Fitting a nanobody to a helical site on a plant glutathione transferase

A largely helical surface of a glutathione transferase from the Asteraceae posed a problem of mixed chemistry. Aromatic and aliphatic side chains, which are favorable to bury, lay beside charged ones, which are costly to strip of water unless given a partner. A nanobody had to accommodate both with its three binding loops, CDR1 to CDR3.

Target sequence: MPNDAYEKAQARFWVKFIAEKCHRAIFKVISSHGEEQAVAEAHEQLQFLENELNVRGNKFFGGDNIGLVDICAGYTVFWAGAAEEAIGTEVVVTKDKFPKIREWCDNCINCQVVKDGLPPRESLVAYYKGWFGKP

Starting nanobody: QVQLVESGGGLVQPGGSLRLSCAASRSILFFKELGWYRQAPGKERESVASHLFNVLPEYADSVKGRFTISRDNAKNTVYLQMNSLKPEDTAVYYCTTEPFFGEERSWGQGTQVTVSS

Here is the predicted structure of the unmutated complex.
Amino acid sequence: MPNDAYEKAQARFWVKFIAEKCHRAIFKVISSHGEEQAVAEAHEQLQFLENELNVRGNKFFGGDNIGLVDICAGYTVFWAGAAEEAIGTEVVVTKDKFPKIREWCDNCINCQVVKDGLPPRESLVAYYKGWFGKP
Amino acid sequence: QVQLVESGGGLVQPGGSLRLSCAASRSILFFKELGWYRQAPGKERESVASHLFNVLPEYADSVKGRFTISRDNAKNTVYLQMNSLKPEDTAVYYCTTEPFFGEERSWGQGTQVTVSS
């Protein structure tokens, strides 16, 4: 019971961190077409998440089962990847800097509960080319 | 610019049920959040139910156990099943969306729900 309350509070914190801090920083990278300072800021936020995943050492954020934090991250990284492809950059969630986030998000988007909510990647890339692709 | 059209409102007795529909002009898979807000006369608009990240329903405490949000991706439609309706649920109900990047939150025109004897 005490562990459930603590884990619920942690999940709430990290969902908010991903949805606000990571999302905002990634949006700056995308809207600036990979401007160096924006990338550095996004990497700072992603590093907090990478460190937390390394400390926890689980397949999913809370253990063996997918949860809210995992779904939030999986969507965020999937959308970020499509947006980056649209603008021709690959600087946000790089495999060499964020291997744990990469592996984790790949595991998340392969879960049925997440896959059912994903649009076709190509359609999302085309959408973002229309939105951000005119430098 | 996504267009949202609500339907299914009406007059109903206390304890009754209604199902609201919201048809979107493009794929609902593109939205970070799909949801329902309501505004009663003289009150501020408040969140009722949402699909966060297109897979996770969340509800206001006042409607938990009575309302269910759902969706049909093929029809680009979001639903709100409202059971055990109370006079306090009387309001204009608005469909709303928030995309991941770029666009601002969009709103429908609303549909009236009236719960009275």

All structures and outcomes here were predicted by a model, and none was tested experimentally. Residues are numbered sequentially along each chain, without an antibody numbering scheme.

Initially, CDR1 lay against the target's Pro119 and Tyr127, CDR2 against its Ile71 and Tyr75, and CDR3 among its aromatic residues around Trp79. Each variant was made from, and compared with, the best design so far, called the baseline.

Threonine in place of Phe100 and proline in place of Glu103, both in CDR3, amounted to a predicted upgrade in binding. Position 100 kept the target's Trp79, left Tyr75 and formed a backbone hydrogen bond to Tyr128, while position 103 lost its hydrogen bond to Tyr127. Binder Lys32 also gained a hydrogen bond to the backbone of target Ala19. The loops may have seated better, though neither mutation could be credited alone. Both entered the baseline.

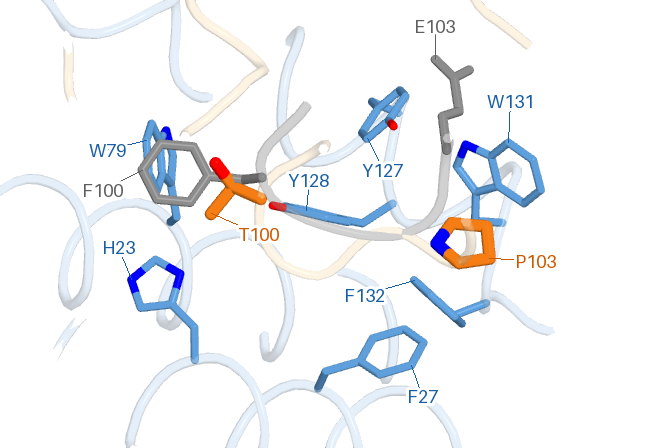
Thr100 and Pro103 near target Trp79, Tyr127, Tyr128 and Trp131, with old side chains gray, new ones orange and target residues blue. Each close-up shows one of several predicted models, with close polar atoms joined by dashes; the discussion ignores those that don't recur across predictions.

With arginine in place of Glu98 in CDR3, predicted affinity moved upward. The glutamate had no steady partner, whereas arginine formed a salt bridge with target Glu20. Turning a like charge into a complementary one probably explained the gain, and Arg98 was kept.

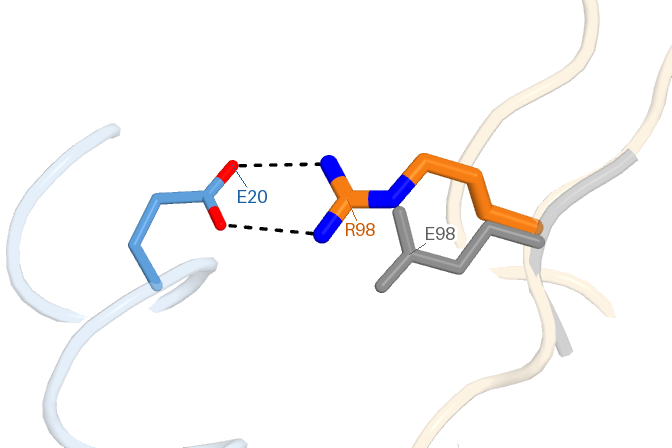
Arginine in place of Glu98, with target Glu20.

With tyrosine in place of Arg26 in CDR1 and lysine in place of Arg98, binding was presumably reduced. Position 26 still touched target Tyr127, but lysine did not hold Glu20. Arginine's longer reach and broader charged group may have mattered, although the paired mutations left this uncertain.

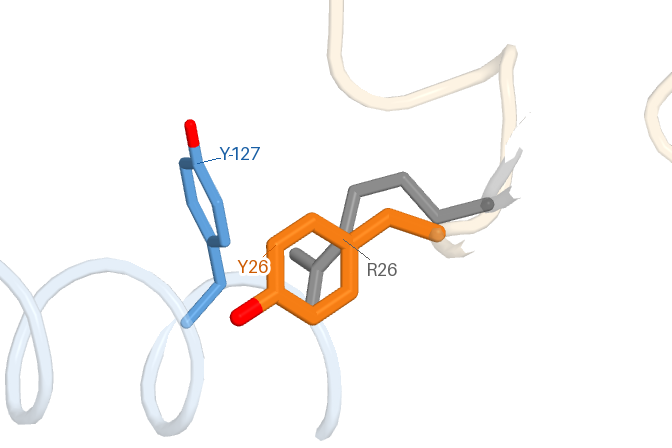
Tyrosine in place of Arg26, with target Tyr127.

Isoleucine in place of Gly102 in CDR3 left modelled affinity about the same. Glycine had only grazed target Phe27, and isoleucine reached Tyr127, Trp131 and Phe132. However, binder Phe101 lost Phe27 and Thr100 lost its hydrogen bond to target His23, perhaps cancelling the benefit. The baseline retained glycine.

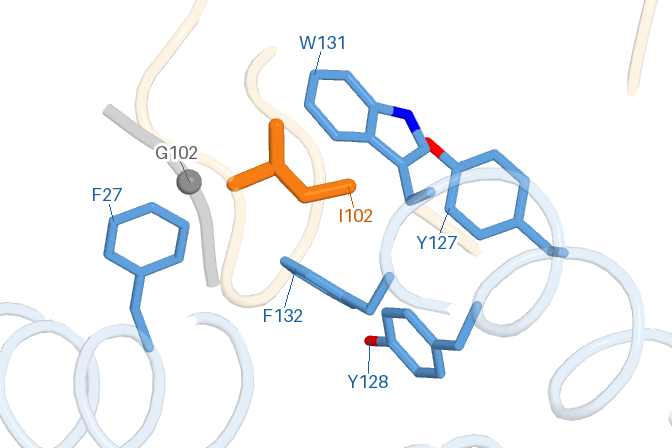
Isoleucine in place of Gly102, with target Phe27, Tyr127, Trp131 and Phe132.

Given valine in place of Leu29 in CDR1 and methionine in place of Phe101 in CDR3, the model expected greatly diminished binding. Valine kept target Pro119 but fell short of Gly117 and Leu118. Methionine lost much of the pocket that the ring had occupied, including target His23, Ile26 and Trp79. Either loss of packing could have been responsible.

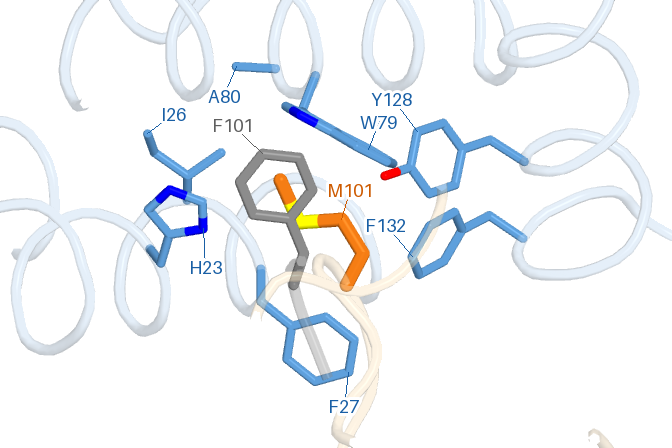
Methionine in place of Phe101, with target His23, Ile26, Phe27 and Trp79.

Once tyrosines were introduced in place of Leu29 and Phe30, with leucine in place of Phe53 in CDR2, the nanobody became a much weaker predicted binder. Tyr30 preserved its contacts, but Tyr29 kept only target Pro119, and Leu53 lost Val15, Ala19, His23 and Cys72. The nanobody shifted, suggesting that hydrophobic character could not substitute for shape.

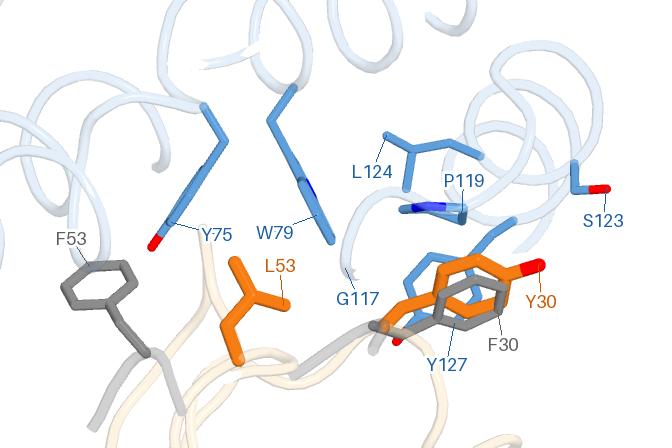
Leu53 and Tyr30, with target Tyr75, Trp79, Pro119 and Tyr127.

Valines in place of Leu52 and Leu56 in CDR2 were a large predicted downgrade. The leucines had covered target Lys16 and Ala19, and Arg12 and Val15, respectively. Val52 found no steady contact and Val56 only brushed Leu68, so the shorter side chains apparently could not reach that helix.

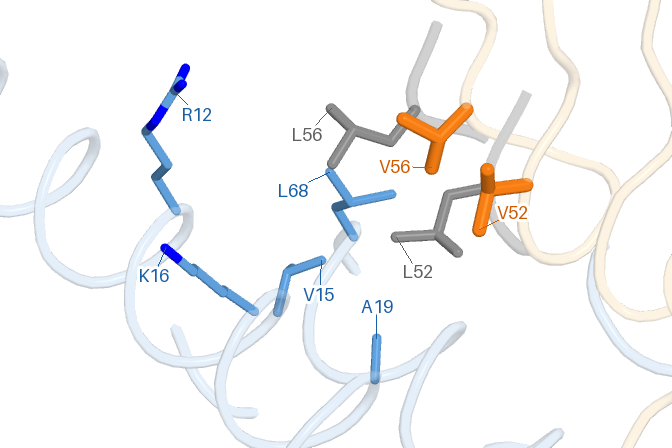
Valines in place of Leu52 and Leu56, with target Arg12, Val15, Lys16 and Ala19.

With glutamate in place of Lys32 in CDR1, computed affinity moved downward. Lysine had hydrogen-bonded to the backbone of target Ala19 and rested against His23 and Trp79. Glutamate bonded only to His23, and binder Arg98 lost its salt bridge. A carboxylate cannot donate a hydrogen bond to a backbone carbonyl, and nearby target Glu20 may have repelled it.

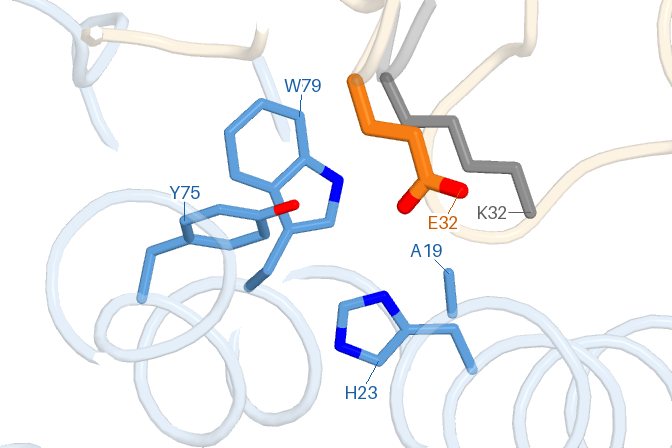
Glutamate in place of Lys32, with target Ala19, His23 and Trp79.

With threonine in place of Phe53, asparagine in place of Leu56 and leucine in place of Phe101, binding was presumably much reduced. Thr53 left the pocket around target Cys72 and Trp79, Asn56 had no steady partner, and Leu101 lost Phe27. The nanobody moved, plausibly because several hydrophobic anchors had shrunk or turned polar together.

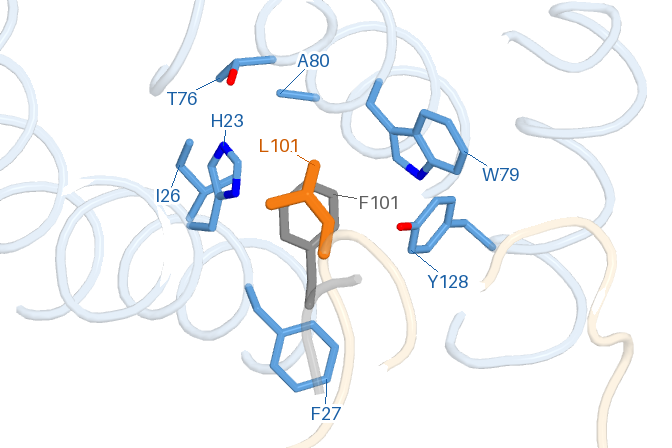
Leucine in place of Phe101, with target His23, Ile26, Phe27 and Trp79.

The variant with glutamate in place of Thr100 seemed, in the model, to have far lower affinity. Glutamate still touched target His23 and Trp79, but the hydrogen bonds to His23 and Tyr128 disappeared and the nanobody shifted. Burying an unpaired charge among these rings was probably costly.

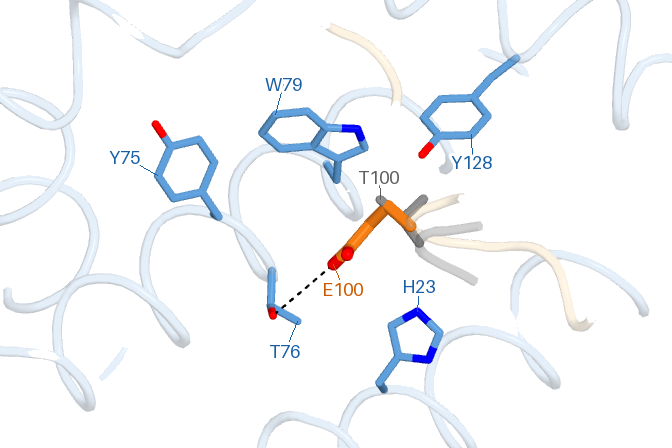
Glutamate in place of Thr100, with target His23, Trp79 and Tyr128.

Given methionine in place of Phe53, tyrosine in place of Leu56 and serine in place of Pro103, the model expected improved binding. Flexible methionine kept nearly all the ring's contacts, including target Cys72, Tyr75 and Trp79. Tyr56 moved from target Arg12 and Val15 to Leu68, and Ser103 let go of Phe27. These contacts did not explain the gain, but all three mutations entered the baseline.

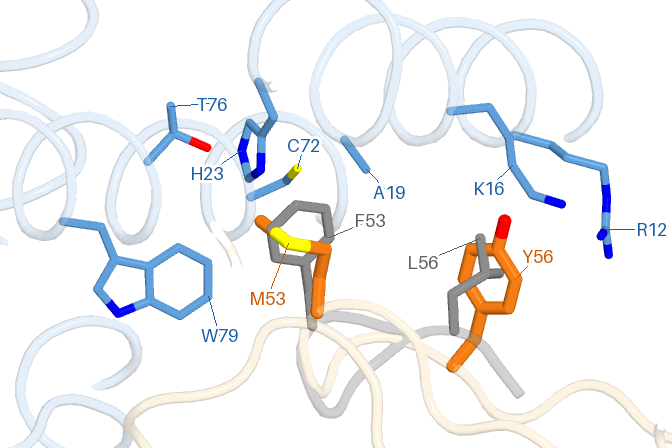
Met53 and Tyr56, with target Arg12, Ala19, His23, Cys72 and Trp79.

Once aspartate was introduced in place of Phe30, phenylalanine in place of Tyr56 and glycine in place of Glu58, the nanobody became a far weaker predicted binder, with no reliable placement on the target. Phe30 had covered target Pro119, Leu124 and Tyr127, while Glu58 in CDR2 had formed salt bridges with Arg12 and Lys16. Losing either was a plausible cause.

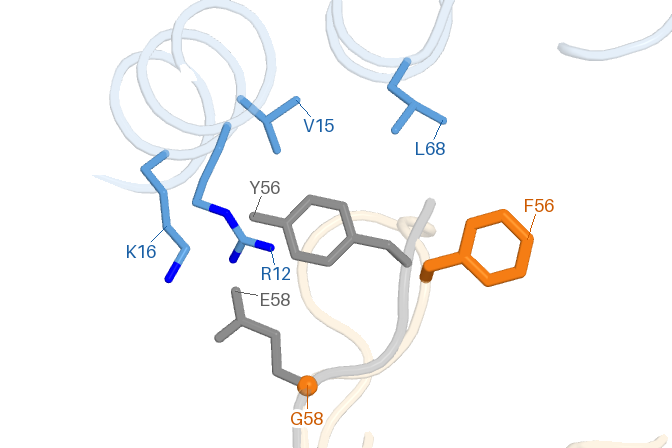
Phe56 and Gly58, laid onto the baseline's pose, with target Arg12, Lys16 and Leu68.

Histidine in place of Phe30 and arginine in place of Asn54 in CDR2 were a large predicted downgrade, again leaving the position uncertain. Asn54 had scarcely touched target Tyr75. A more polar ring may have suited the patch around target Leu124 poorly, although the bulky arginine could also have interfered.

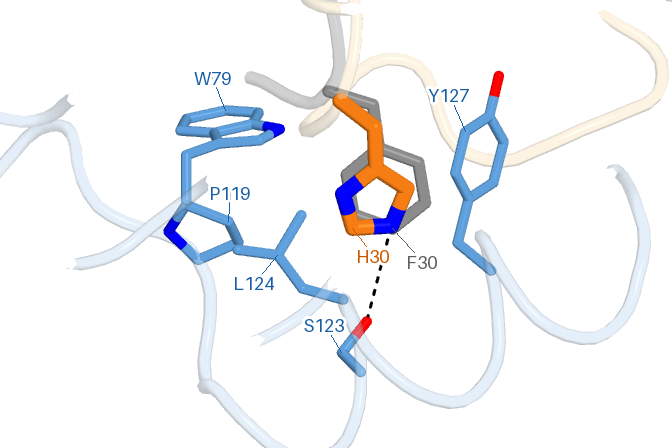
Histidine in place of Phe30, with target Pro119, Ser123, Leu124 and Tyr127.

With methionine in place of Gly102, predicted affinity moved sharply downward, and the model could not settle on a complex. Glycine had only grazed target Phe27, and isoleucine had been tolerated in an earlier baseline, so neither lost contacts nor bulk alone explained the result.

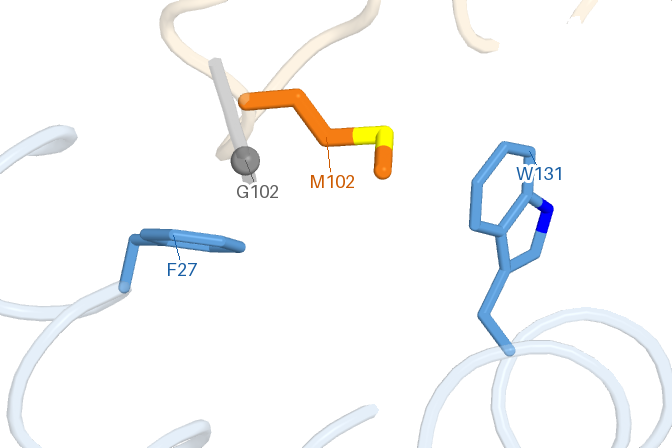
Methionine in place of Gly102, with target Phe27 and Trp131.

With phenylalanine in place of Met53 and leucine in place of Phe101, binding was presumably much reduced. Position 53 touched the same residues as before, whereas Leu101 lost target His23, Phe27, Ala80, Ala83 and Phe132. An underfilled pocket at position 101 was the likelier cause.

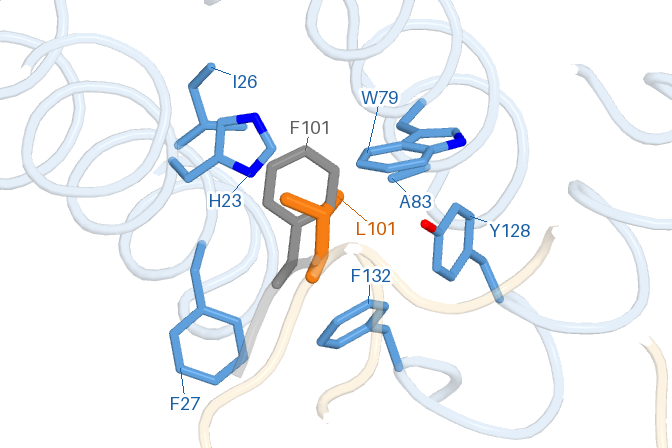
Leucine in place of Phe101, with target His23, Ile26, Phe27 and Trp79.

The variant with proline in place of Phe101 seemed to have far lower predicted affinity. Proline retained only target His23 and Phe27, and the nanobody shifted, bringing its Arg98 near the like charge of target Arg24. This single mutation supported the need for a large side chain, although proline may also have distorted the loop.

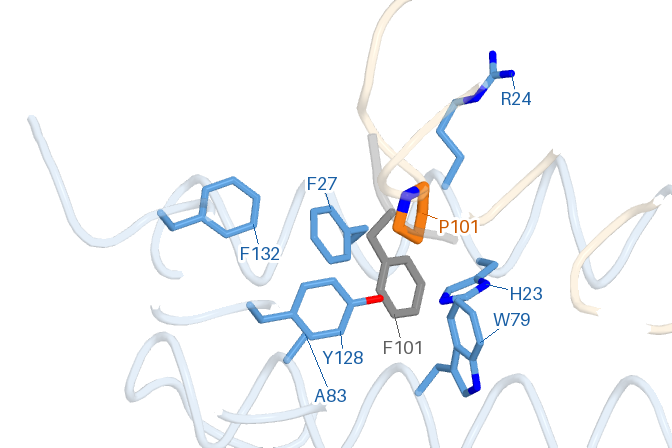
Proline in place of Phe101, with target His23, Arg24, Phe27 and Trp79.

Given leucine in place of Tyr56 and tryptophan in place of Phe101, the model expected improved binding. Leu56 left target Leu68 for Arg12, Val15 and Lys16. Tryptophan kept most of the pocket, added target Trp131 and hydrogen-bonded to Tyr128. An indole offers both a broad face and a hydrogen bond donor, which plausibly suited this pocket, though its contribution was not isolated. Both mutations entered the baseline.

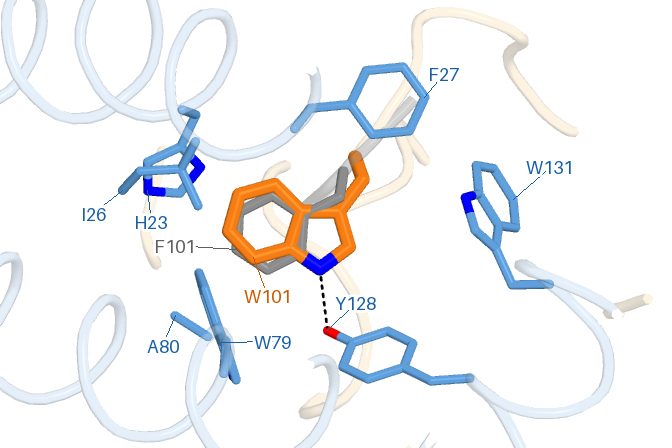
Tryptophan in place of Phe101, with target His23, Phe27, Trp79, Tyr128 and Trp131.

Once tryptophan was introduced in place of Glu58, aspartate in place of Pro99 and arginine in place of Gly102, the nanobody became a far weaker predicted binder, with no dependable pose. The mutations removed the acid that paired with target Arg12 and Lys16 and put charges where CDR3 had met Trp131 and Phe27. Any of them might have been responsible.

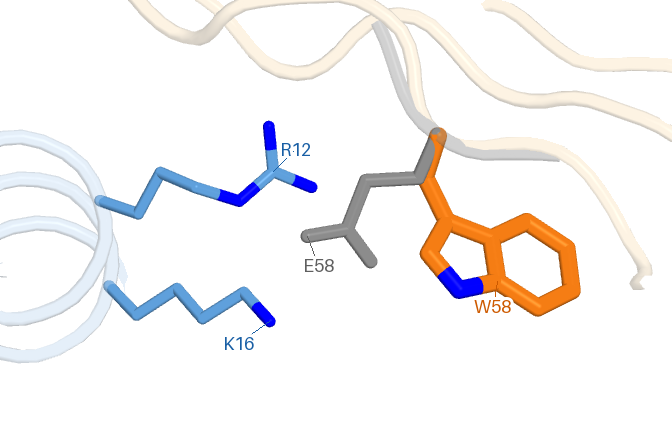
Tryptophan in place of Glu58, laid onto the baseline's pose, with target Arg12 and Lys16.

The best design therefore differed from the start by Met53, Arg98, Thr100, Trp101 and Ser103. It was predicted to bind far better, with a confidently modelled interface.

Final nanobody: QVQLVESGGGLVQPGGSLRLSCAASRSILFFKELGWYRQAPGKERESVASHLMNVLPEYADSVKGRFTISRDNAKNTVYLQMNSLKPEDTAVYYCTTRPTWGSERSWGQGTQVTVSS

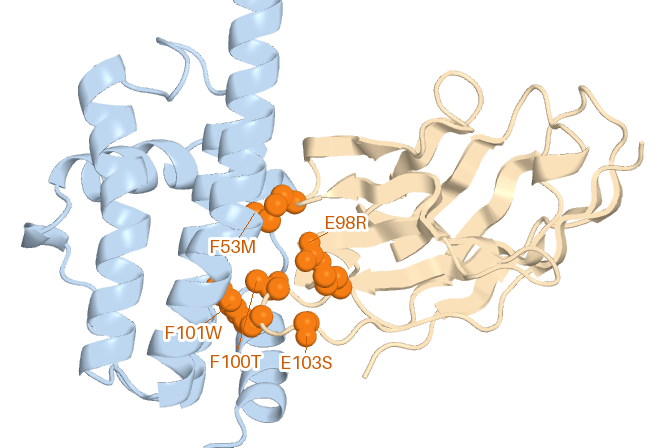
The final complex, with the target pale blue, the nanobody pale orange and side chains that differ from the start as orange spheres.

Overall, the predictions favored hydrophobic anchors flanked by complementary charges. Binder position 101 called for a large aromatic in the pocket around target Phe27, Trp79 and Tyr128, with small, uncharged threonine beside it at 100. Methionine or phenylalanine at 53 suited the pocket around target Cys72. Leu29 and Phe30 covered the target's Pro119 region, and leucines at 52 and 56 reached the helix bearing its Val15 and Ala19. Among polar residues, the predictions favored Arg98 opposite target Glu20, Lys32 at the Ala19 backbone, and Glu58 opposite Arg12 and Lys16. They disfavored acids at 32, 98 and 100, proline at 101 and methionine at 102. Smaller or more polar anchors also fared poorly, although that evidence came mostly from combined mutations.